# A nanobody against a GIY-YIG domain-containing protein

The surface this nanobody covers on its target, a GIY-YIG domain-containing protein, combines tyrosine-rich strands, adjoining loops and helical segments near the C-terminus. Nothing here is measured in the lab: the structures and the effect of every swap are computed predictions.

Target sequence: MRYSYVYILTNEINTVLYIGVTDNLIKRIYQHKMKVVSGFTSKYNVNKLVYYEIYEDIIEAIKREKQLKNWHREWKINLIKRNNPDFNDLHDSLL

Starting nanobody: QVQLVESGGGLVQAGGSLKVSCAASGRILRLMGVAWFRQAPGKEREFVSGISVSGSTEYADSVKGRFTISRDNTKNTVSLQMDSLKPEDTAVYYCAASRRLQDPSSDPEDYDYWGQGTQVTVSS

Computed backbone of the complex, before any changes:
């Protein structure tokens, strides 16, 4: 079974949020941390994984990614805080 | 679709021990918060214990100090060691997992995946 993941990254001080989707969460976050993914996250050092969701259907994952990108910042912060109130880097738990 | 499978249930005398385990199809369980719930005949399903992706644990007051939840990422399993068992612990034990929660919740409505359950019977 192949899964899709919707994830949220932030910077060290939790001021910038980035929403992404991938079929390989662990590898993709590593790529962000090593700055091999060019663009917004490498430019602004947005590489701390603070939230993710698991999907069996990529179409549903893409719909969720678009939904979250349209949410107010406060709604995204509240979503993160429900499960990760200290904004810990969840990638450390996946190694 | 993710399928959870419990194992390790059985019959044991009061004061005894059992270990139940939860495995998932595929290797996805390590990415999910996992909880054990139990249901005795005529009662509602109740939270027993949970473990986060990070390894943080929670326990219901009624089992605290007697039960230990653990995660084995090599085997992709979550286990519940149940010591000092009492007749009141008799129930079907279910494991549950959430695609959105890395920390467990005591609310069964927060879980997307459920096993079929394993019977634990504690005789006097």
């Amino acid at each position: 079974m192949r899964y899709s993941y919707v994830y949220i990254l932030t910077n060290e001080i939790n001021t910038v949020l980035y929403i992404g989707v991938t079929d390989n969460l662990i590898k993709r976050i590593y790529q962000h941390k090593m700055k091999v993914v060019s663009g917004f996250t490498s430019k602004y050092n947005v590489n701390k994984l603070v939230y993710y969701e698991i999907y069996e259907d990529i179409i549903e994952a893409i719909k969720r990614e678009k939904q979250l990108k349209n949410w107010h910042r406060e709604w995204k912060i509240n979503l993160i805080k429900r499960n990760n109130p200290d904004f810990n880097d969840l990638h450390d738990s996946l190694l | 679709q993710v399928q959870l499978v419990e194992s390790g249930g059985g019959l044991v005398q009061a004061g005894g021990s059992l270990k139940v385990s939860c495995a998932a199809s595929g290797r996805i369980l390590r990415l999910m918060g996992v909880a054990w719930f139990r249901q005795a005949p005529g009662k509602e399903r109740e939270f027993v214990s949970g473990i986060s992706v990070s390894g943080s644990t929670e326990y219901a007051d009624s089992v605290k100090g007697r039960f230990t939840i653990s995660r084995d990422n090599t085997k992709n399993t979550v286990s519940l060691q149940m010591d000092s068992l009492k007749p009141e612990d008799t129930a079907v034990y279910y494991c549950a997992a959430s695609r959105r929660l890395q920390d467990p919740s005591s609310d069964p409505e927060d879980y997307d995946y459920w096993g079929q359950g394993t019977q634990v019977t504690v005789s006097s």

Numbering runs sequentially along each chain, without an antibody numbering scheme. At the start, the nanobody's CDR1 lies over target Y3, Y5, I54 and L94, and CDR2 reaches S93. CDR3 runs along target Y52 to I54 and across to R82, N83 and L90. All swaps are in the binder, and each mutant is built on the best design so far and compared with it.

## CDR1 and CDR3 over the strands

The first mutant, I28M/R99K, is predicted to underperform the starting design. Binder I28 in CDR1 sits against target Y3, Y5 and I54, while R99 in CDR3 rests on I54 and hydrogen bonds with it backbone to backbone. Both swaps look conservative, yet the mutant has no reliable placement on the target, so the cause stays open.

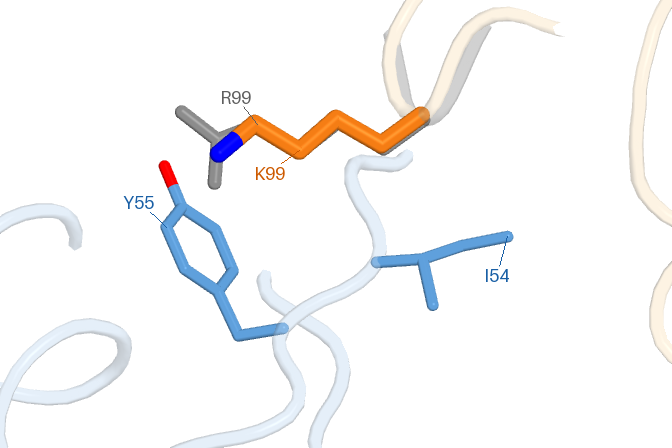
R99K near target I54 and Y55, with the old side chain in gray, the new one in orange and target residues in blue. The close-ups each come from a single predicted structure, whose polar contacts are dashed; the text goes by what most predictions agree on, which may be fewer bonds.

The I28F/L31G mutant shows greatly reduced binding in the model. Binder L31, also in CDR1, lies against target Y5 and L94 and makes a backbone hydrogen bond to Y52. No dependable pose emerges, but glycine plausibly leaves a hydrophobic gap, and phenylalanine may be too bulky at 28.

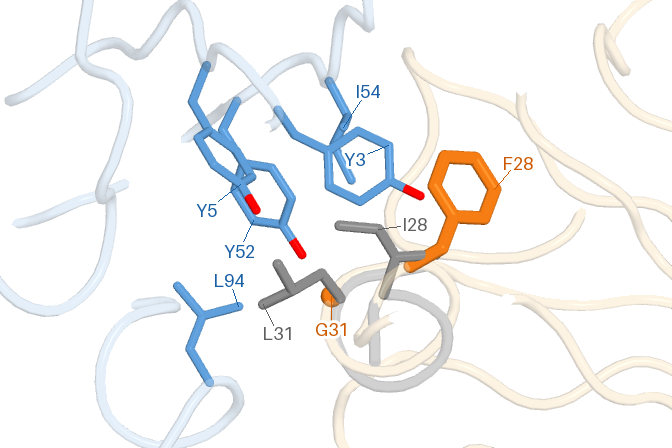
L31G and I28F among target Y3, Y5, Y52, I54 and L94.

## The helical face around N83 and L94

One would expect R30F/D103F to bind more tightly than the starting design. In CDR1, R30 gives up a hydrogen bond to the backbone of target L94, and F30 settles against I26. In CDR3, F103 keeps the aspartate's backbone hydrogen bond to target N83 and adds packing against N83 and L90. Either ring could help by covering nonpolar surface. Both swaps are carried forward.

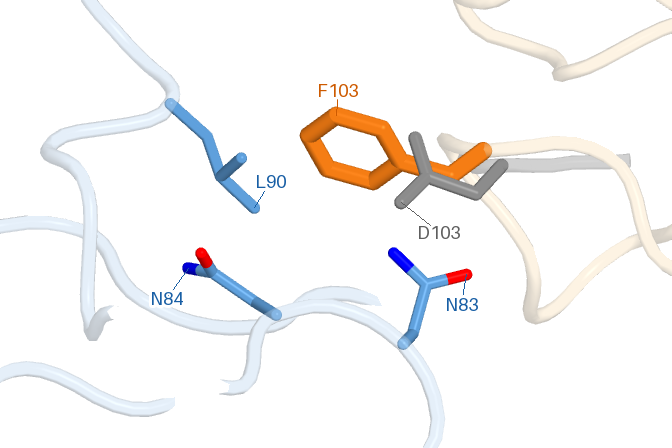
D103F beside target N83, N84 and L90.

Once I28F/F103L is introduced, the nanobody becomes a much weaker predicted binder, with no trustworthy pose. Leucine replaces the ring lying on target N83 and L90, and phenylalanine again replaces the isoleucine beside Y3, Y5 and I54. A second large loss involving I28F casts suspicion on that swap without isolating it.

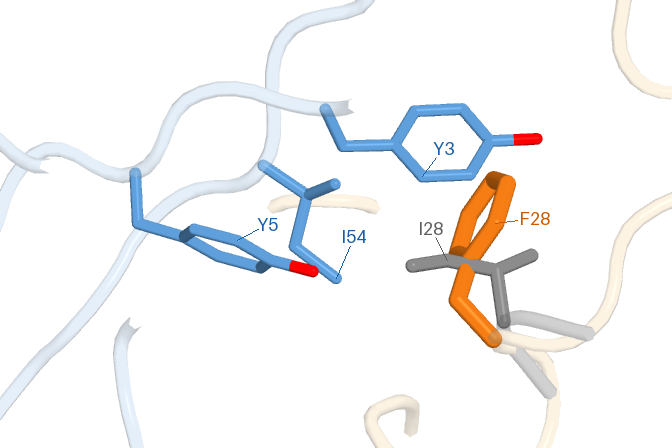
I28F beside target Y3, Y5 and I54.

With L101M/F103N, the binder is predicted to engage the target more readily. Binder M101 in CDR3 touches target N83, as leucine did. N103 loses the ring's packing but keeps the backbone bond to N83 and adds a side-chain hydrogen bond to that residue's backbone, so a small amide may suit this spot. Elsewhere, binder V53 regains contact with S93 and R99 gains a bond to the I54 backbone. This becomes the best design so far.

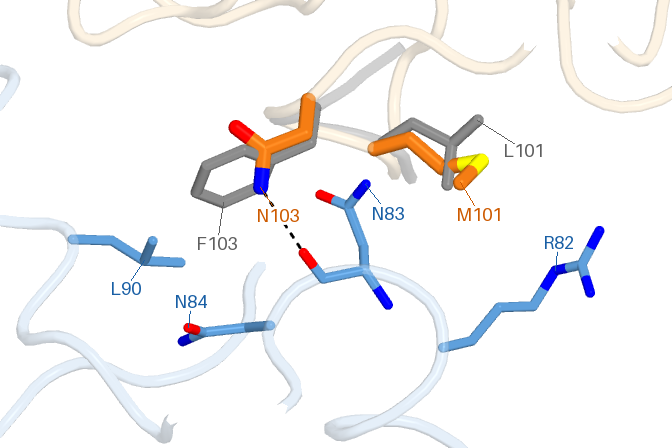
F103N and L101M near target R82, N83, N84 and L90.

The CDR2 mutant V53M/S54K underperforms the best design so far in the prediction. Binder M53 extends valine's contact with target S93 to L94, and K54 lies against S93, which serine only grazed. However, the hydrogen bonds from binder R99's side chain to I54 and from Y113 to E56 disappear. The longer side chains may nudge the nanobody out of position.

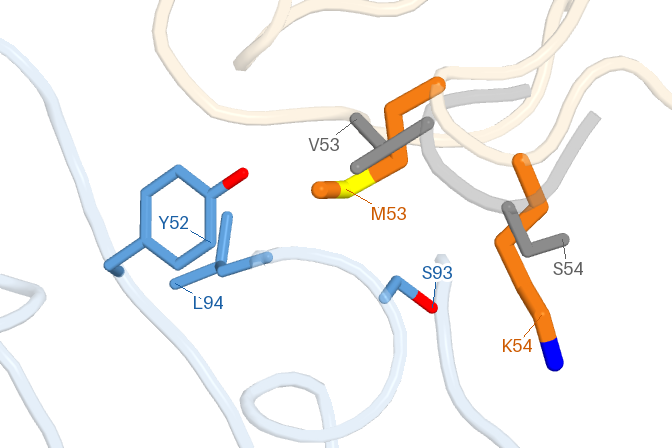
V53M and S54K near target Y52, S93 and L94.

L31T/D107G shows reduced predicted binding. Binder L31 now spans target Y5, Y52, I54 and L94. Threonine keeps the backbone bond and touches Y52 and L94, but misses Y5 and I54, although F30 picks up L94. In CDR3, position 107 loses only a marginal contact with R82, which makes the shorter, more polar residue at 31 the likelier cause.

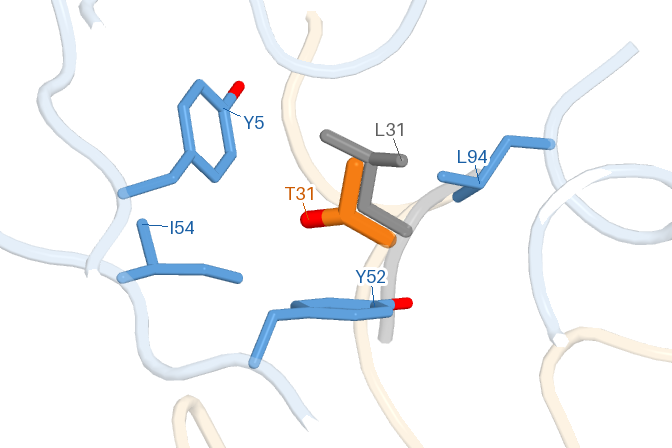
L31T among target Y5, Y52, I54 and L94.

## The strand at E53 and I54

One would expect M32F/N103K to bind more weakly. Binder F32 in CDR1 touches target I54 as methionine did, but I28 loses Y5 and I54, and L31 loses its packing against Y52. The ring may be crowding its neighbors. K103 keeps the backbone bond to target N83 but trades asparagine's side-chain bond for simple contact.

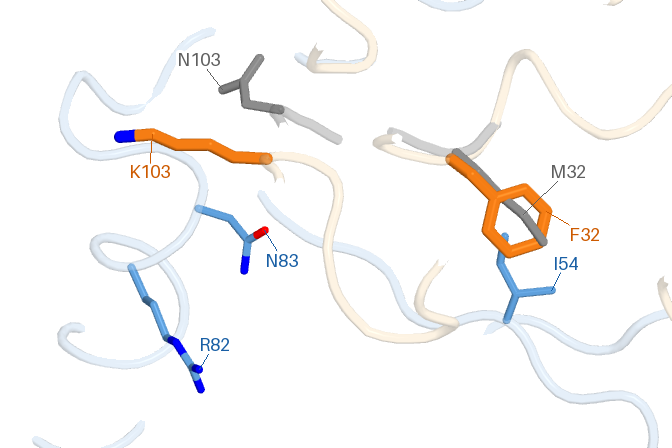
N103K and M32F with target I54, R82 and N83.

M32L/R100K turns the nanobody into a much weaker binder in the model. Binder L32 still meets target I54, and K100 in CDR3, like arginine, lies against E53 near the positively charged R64. Binder I28 again loses Y5, and L31 its packing against Y52. Flexible, unbranched methionine may let CDR1 settle better, though these changes hardly explain so large a drop.

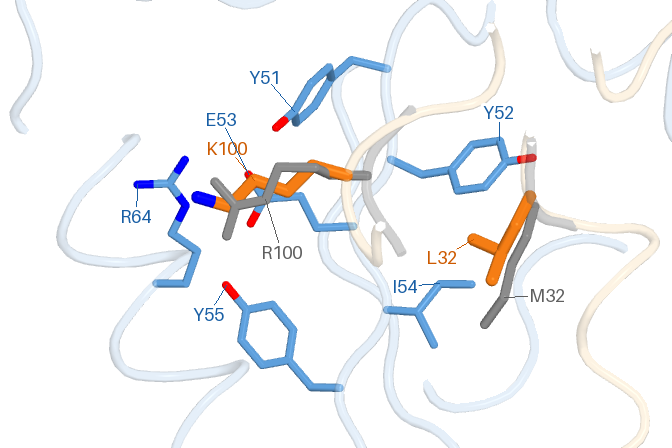
R100K and M32L along target Y51 to Y55, with R64 also shown.

## The flanks at R82, S93 and I26

Carrying V53D/D110R, the binder is predicted to engage the target far less readily, and no convincing pose is found. D110R replaces CDR3's salt bridge to target R82 with a like-charged pair, while V53D puts a charge where valine lay against S93. Either could be costly.

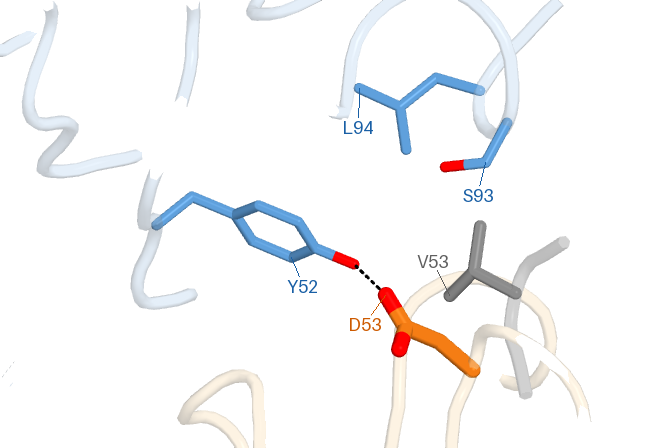
V53D near target Y52, S93 and L94.

F30D/D110L is predicted to fall short of the best design so far. Binder D30 gives up the ring's contact with target I26 and only brushes L94, and L110 cannot pair with R82. Binder L31's packing against Y52, R99's side-chain bond to I54 and Y113's bond to E56 also go. Losing a hydrophobic contact and a salt bridge together may loosen the whole interface.

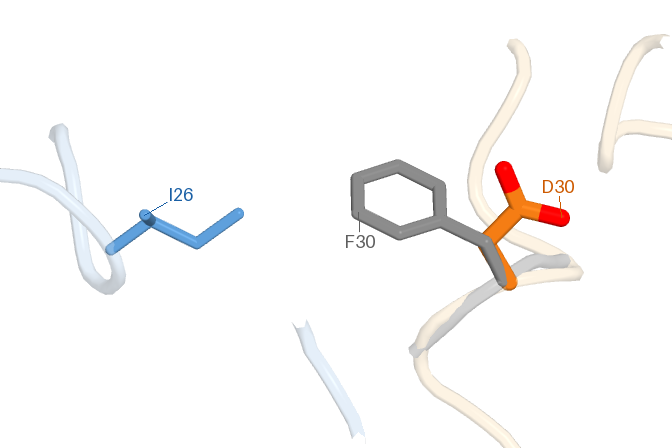
F30D beside target I26.

## From Y3 across the strands to N83

The CDR3 mutant R99Y/Q102D shows sharply reduced computed binding. Binder Q102 links two parts of the target, hydrogen bonding to the Y52 backbone and to N83 while touching Y52 and L90. Aspartate is shorter and lacks the amide donor, and tyrosine brings a rigid ring next to I54. Without a reliable pose, these explanations remain guesses.

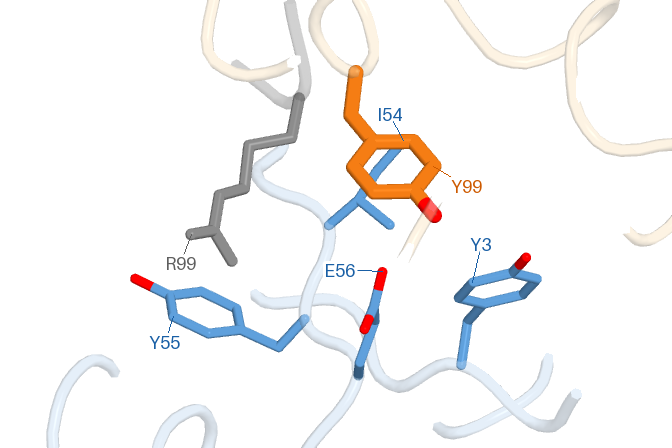
R99Y, laid onto the earlier design's pose, near target Y3, I54, Y55 and E56.

One would expect I28W/D107Y to bind far more weakly. Binder W28 touches and hydrogen bonds to target Y3 but abandons Y5 and I54, suggesting that it cannot fit where isoleucine sits. Y107 finds no lasting partner, and R99's side-chain bond to I54 and Y113's bond to E56 are lost.

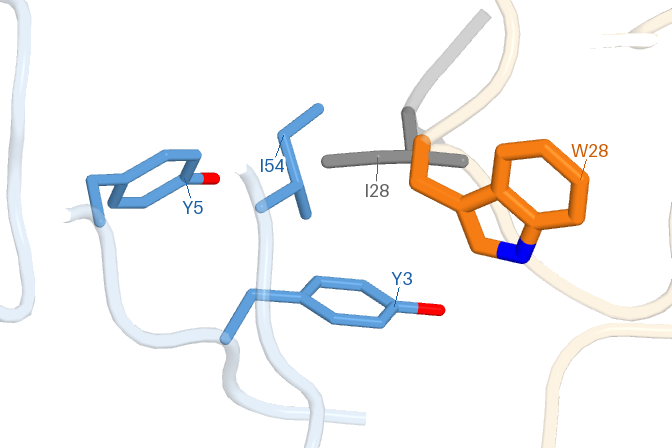
I28W beside target Y3, Y5 and I54.

Once R100A/N103Y is introduced, predicted binding weakens. Alanine removes the positive charge near target R64, but also arginine's packing against E53, leaving only glancing contacts. Binder Y103 retains just the backbone bond to N83, and Y113 loses E56. Any relief from repulsion appears too small to offset the lost contacts.

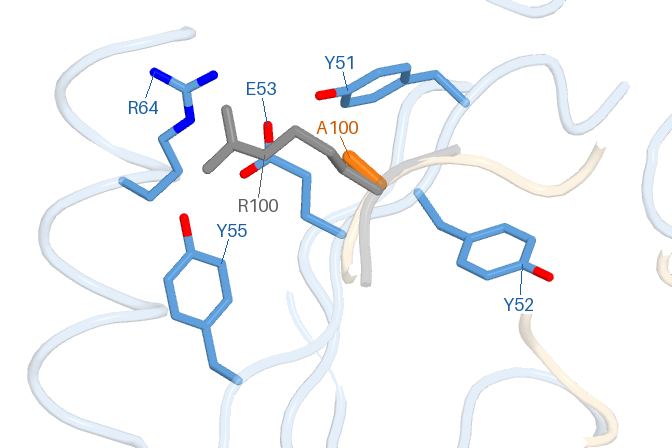
R100A near target Y51, Y52, E53, Y55 and R64.

With I28T/N103T, the modelled binder takes to the target far less readily. Binder T28 reaches only Y3, losing Y5 and I54, and T103 keeps only the backbone bond to N83. Q102 gains a bond to N83, while R99 loses its side-chain bond to I54. Threonine is branched like isoleucine, but is probably too small and polar for position 28.

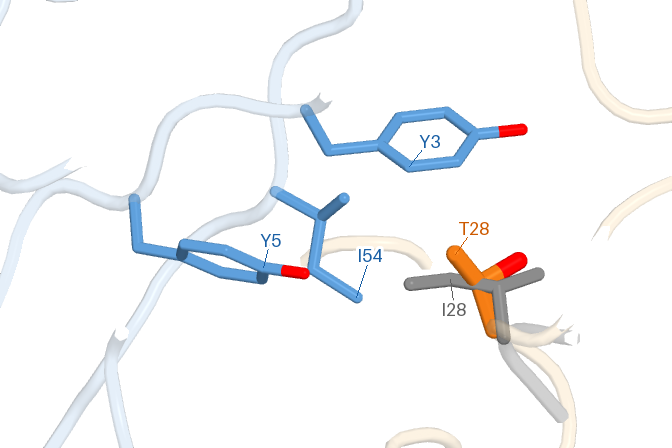
I28T beside target Y3, Y5 and I54.

G26D/R99T is predicted to outperform the best design so far. In CDR1, G26 hardly reaches target Y3, whereas aspartate hydrogen bonds to it and lies against both M1 and Y3. Binder T99 loses arginine's side-chain bond but retains the backbone pairing and packing with I54, and Q102 adds packing and a hydrogen bond to N83. The gain could come from either swap, and both are kept.

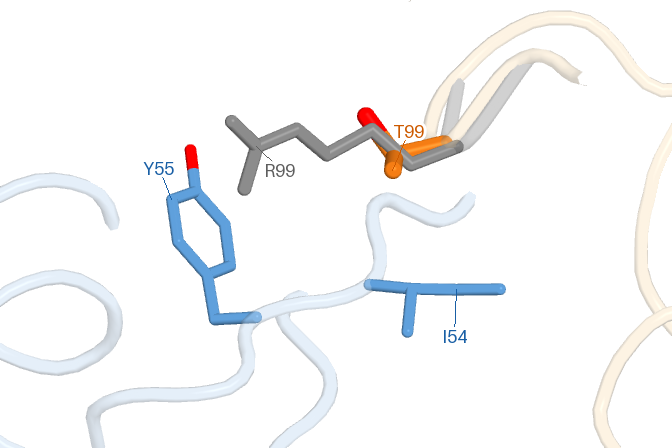
R99T beside target I54 and Y55.

L31A/Q102L shows much poorer predicted binding. Binder A31 holds on to target Y52 but loses Y5, I54 and L94. L102 touches Y51, Y52 and N83, but loses L90 and cannot make glutamine's side-chain hydrogen bonds. Binder N103 also loses its backbone bond to N83, and V53 leaves S93. New contacts from F30 to L94 and N103 to N83 apparently do not compensate.

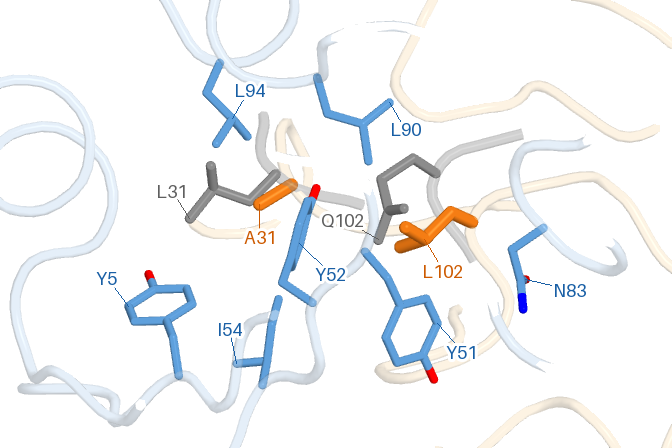
Q102L and L31A among target Y5, Y51, Y52, I54, N83, L90 and L94.

One would expect I28T/N103P to bind far more weakly, and its placement on the target is uncertain. Threonine again replaces the isoleucine that here touches target Y3 and I54. Proline has neither a backbone NH nor a polar side chain, so it probably disrupts position 103's hydrogen bonding with N83.

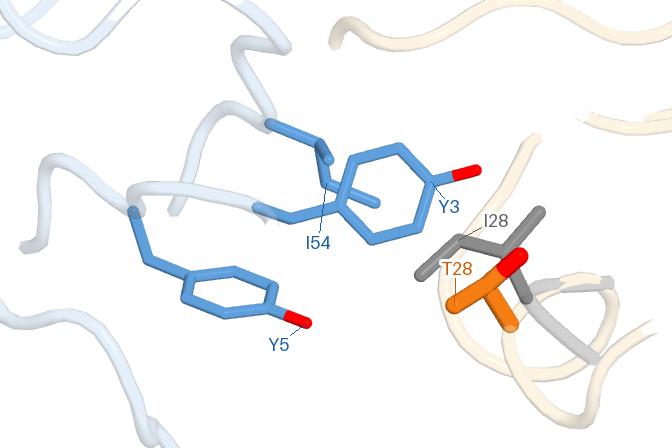
I28T with target Y3, Y5 and I54.

## The interface as a whole

The best design overall carries G26D/R30F/R99T/L101M/D103N. It has a confidently modelled interface and is predicted to bind far better than the starting nanobody.

Final sequence: QVQLVESGGGLVQAGGSLKVSCAASDRILFLMGVAWFRQAPGKEREFVSGISVSGSTEYADSVKGRFTISRDNTKNTVSLQMDSLKPEDTAVYYCAASTRMQNPSSDPEDYDYWGQGTQVTVSS

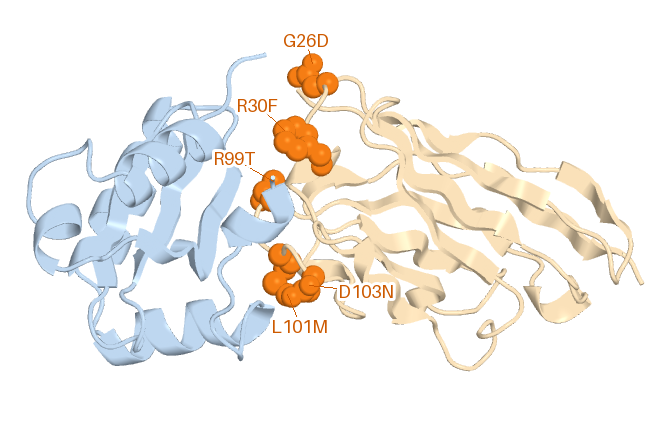
The final complex, with the target in pale blue, the binder in pale orange and side chains that differ from the start as orange spheres.

Because the swaps come in pairs, preferences at single positions are inferences. Over target Y3, Y5, Y52, I54 and L94, the predictions favor medium-sized hydrophobic side chains: binder I28, L31 and M32. Around them, they favor D26 bonding to target Y3, F30 against I26 and a compact V53 beside S93.

In CDR3, they favor T99 pairing its backbone with target I54, the long R100 against E53, and M101 against R82 and N83. The amides Q102 and N103 supply hydrogen bonds to Y52 and N83, acidic D110 pairs with R82, and Y113 bonds to E56.

The predictions argue against rings at binder positions 28 and 32, shorter side chains at 28 and 31, and loss of the amide at 102 or the acid at 110. Even mild-looking swaps are risky where they disturb CDR1's fit against the strands.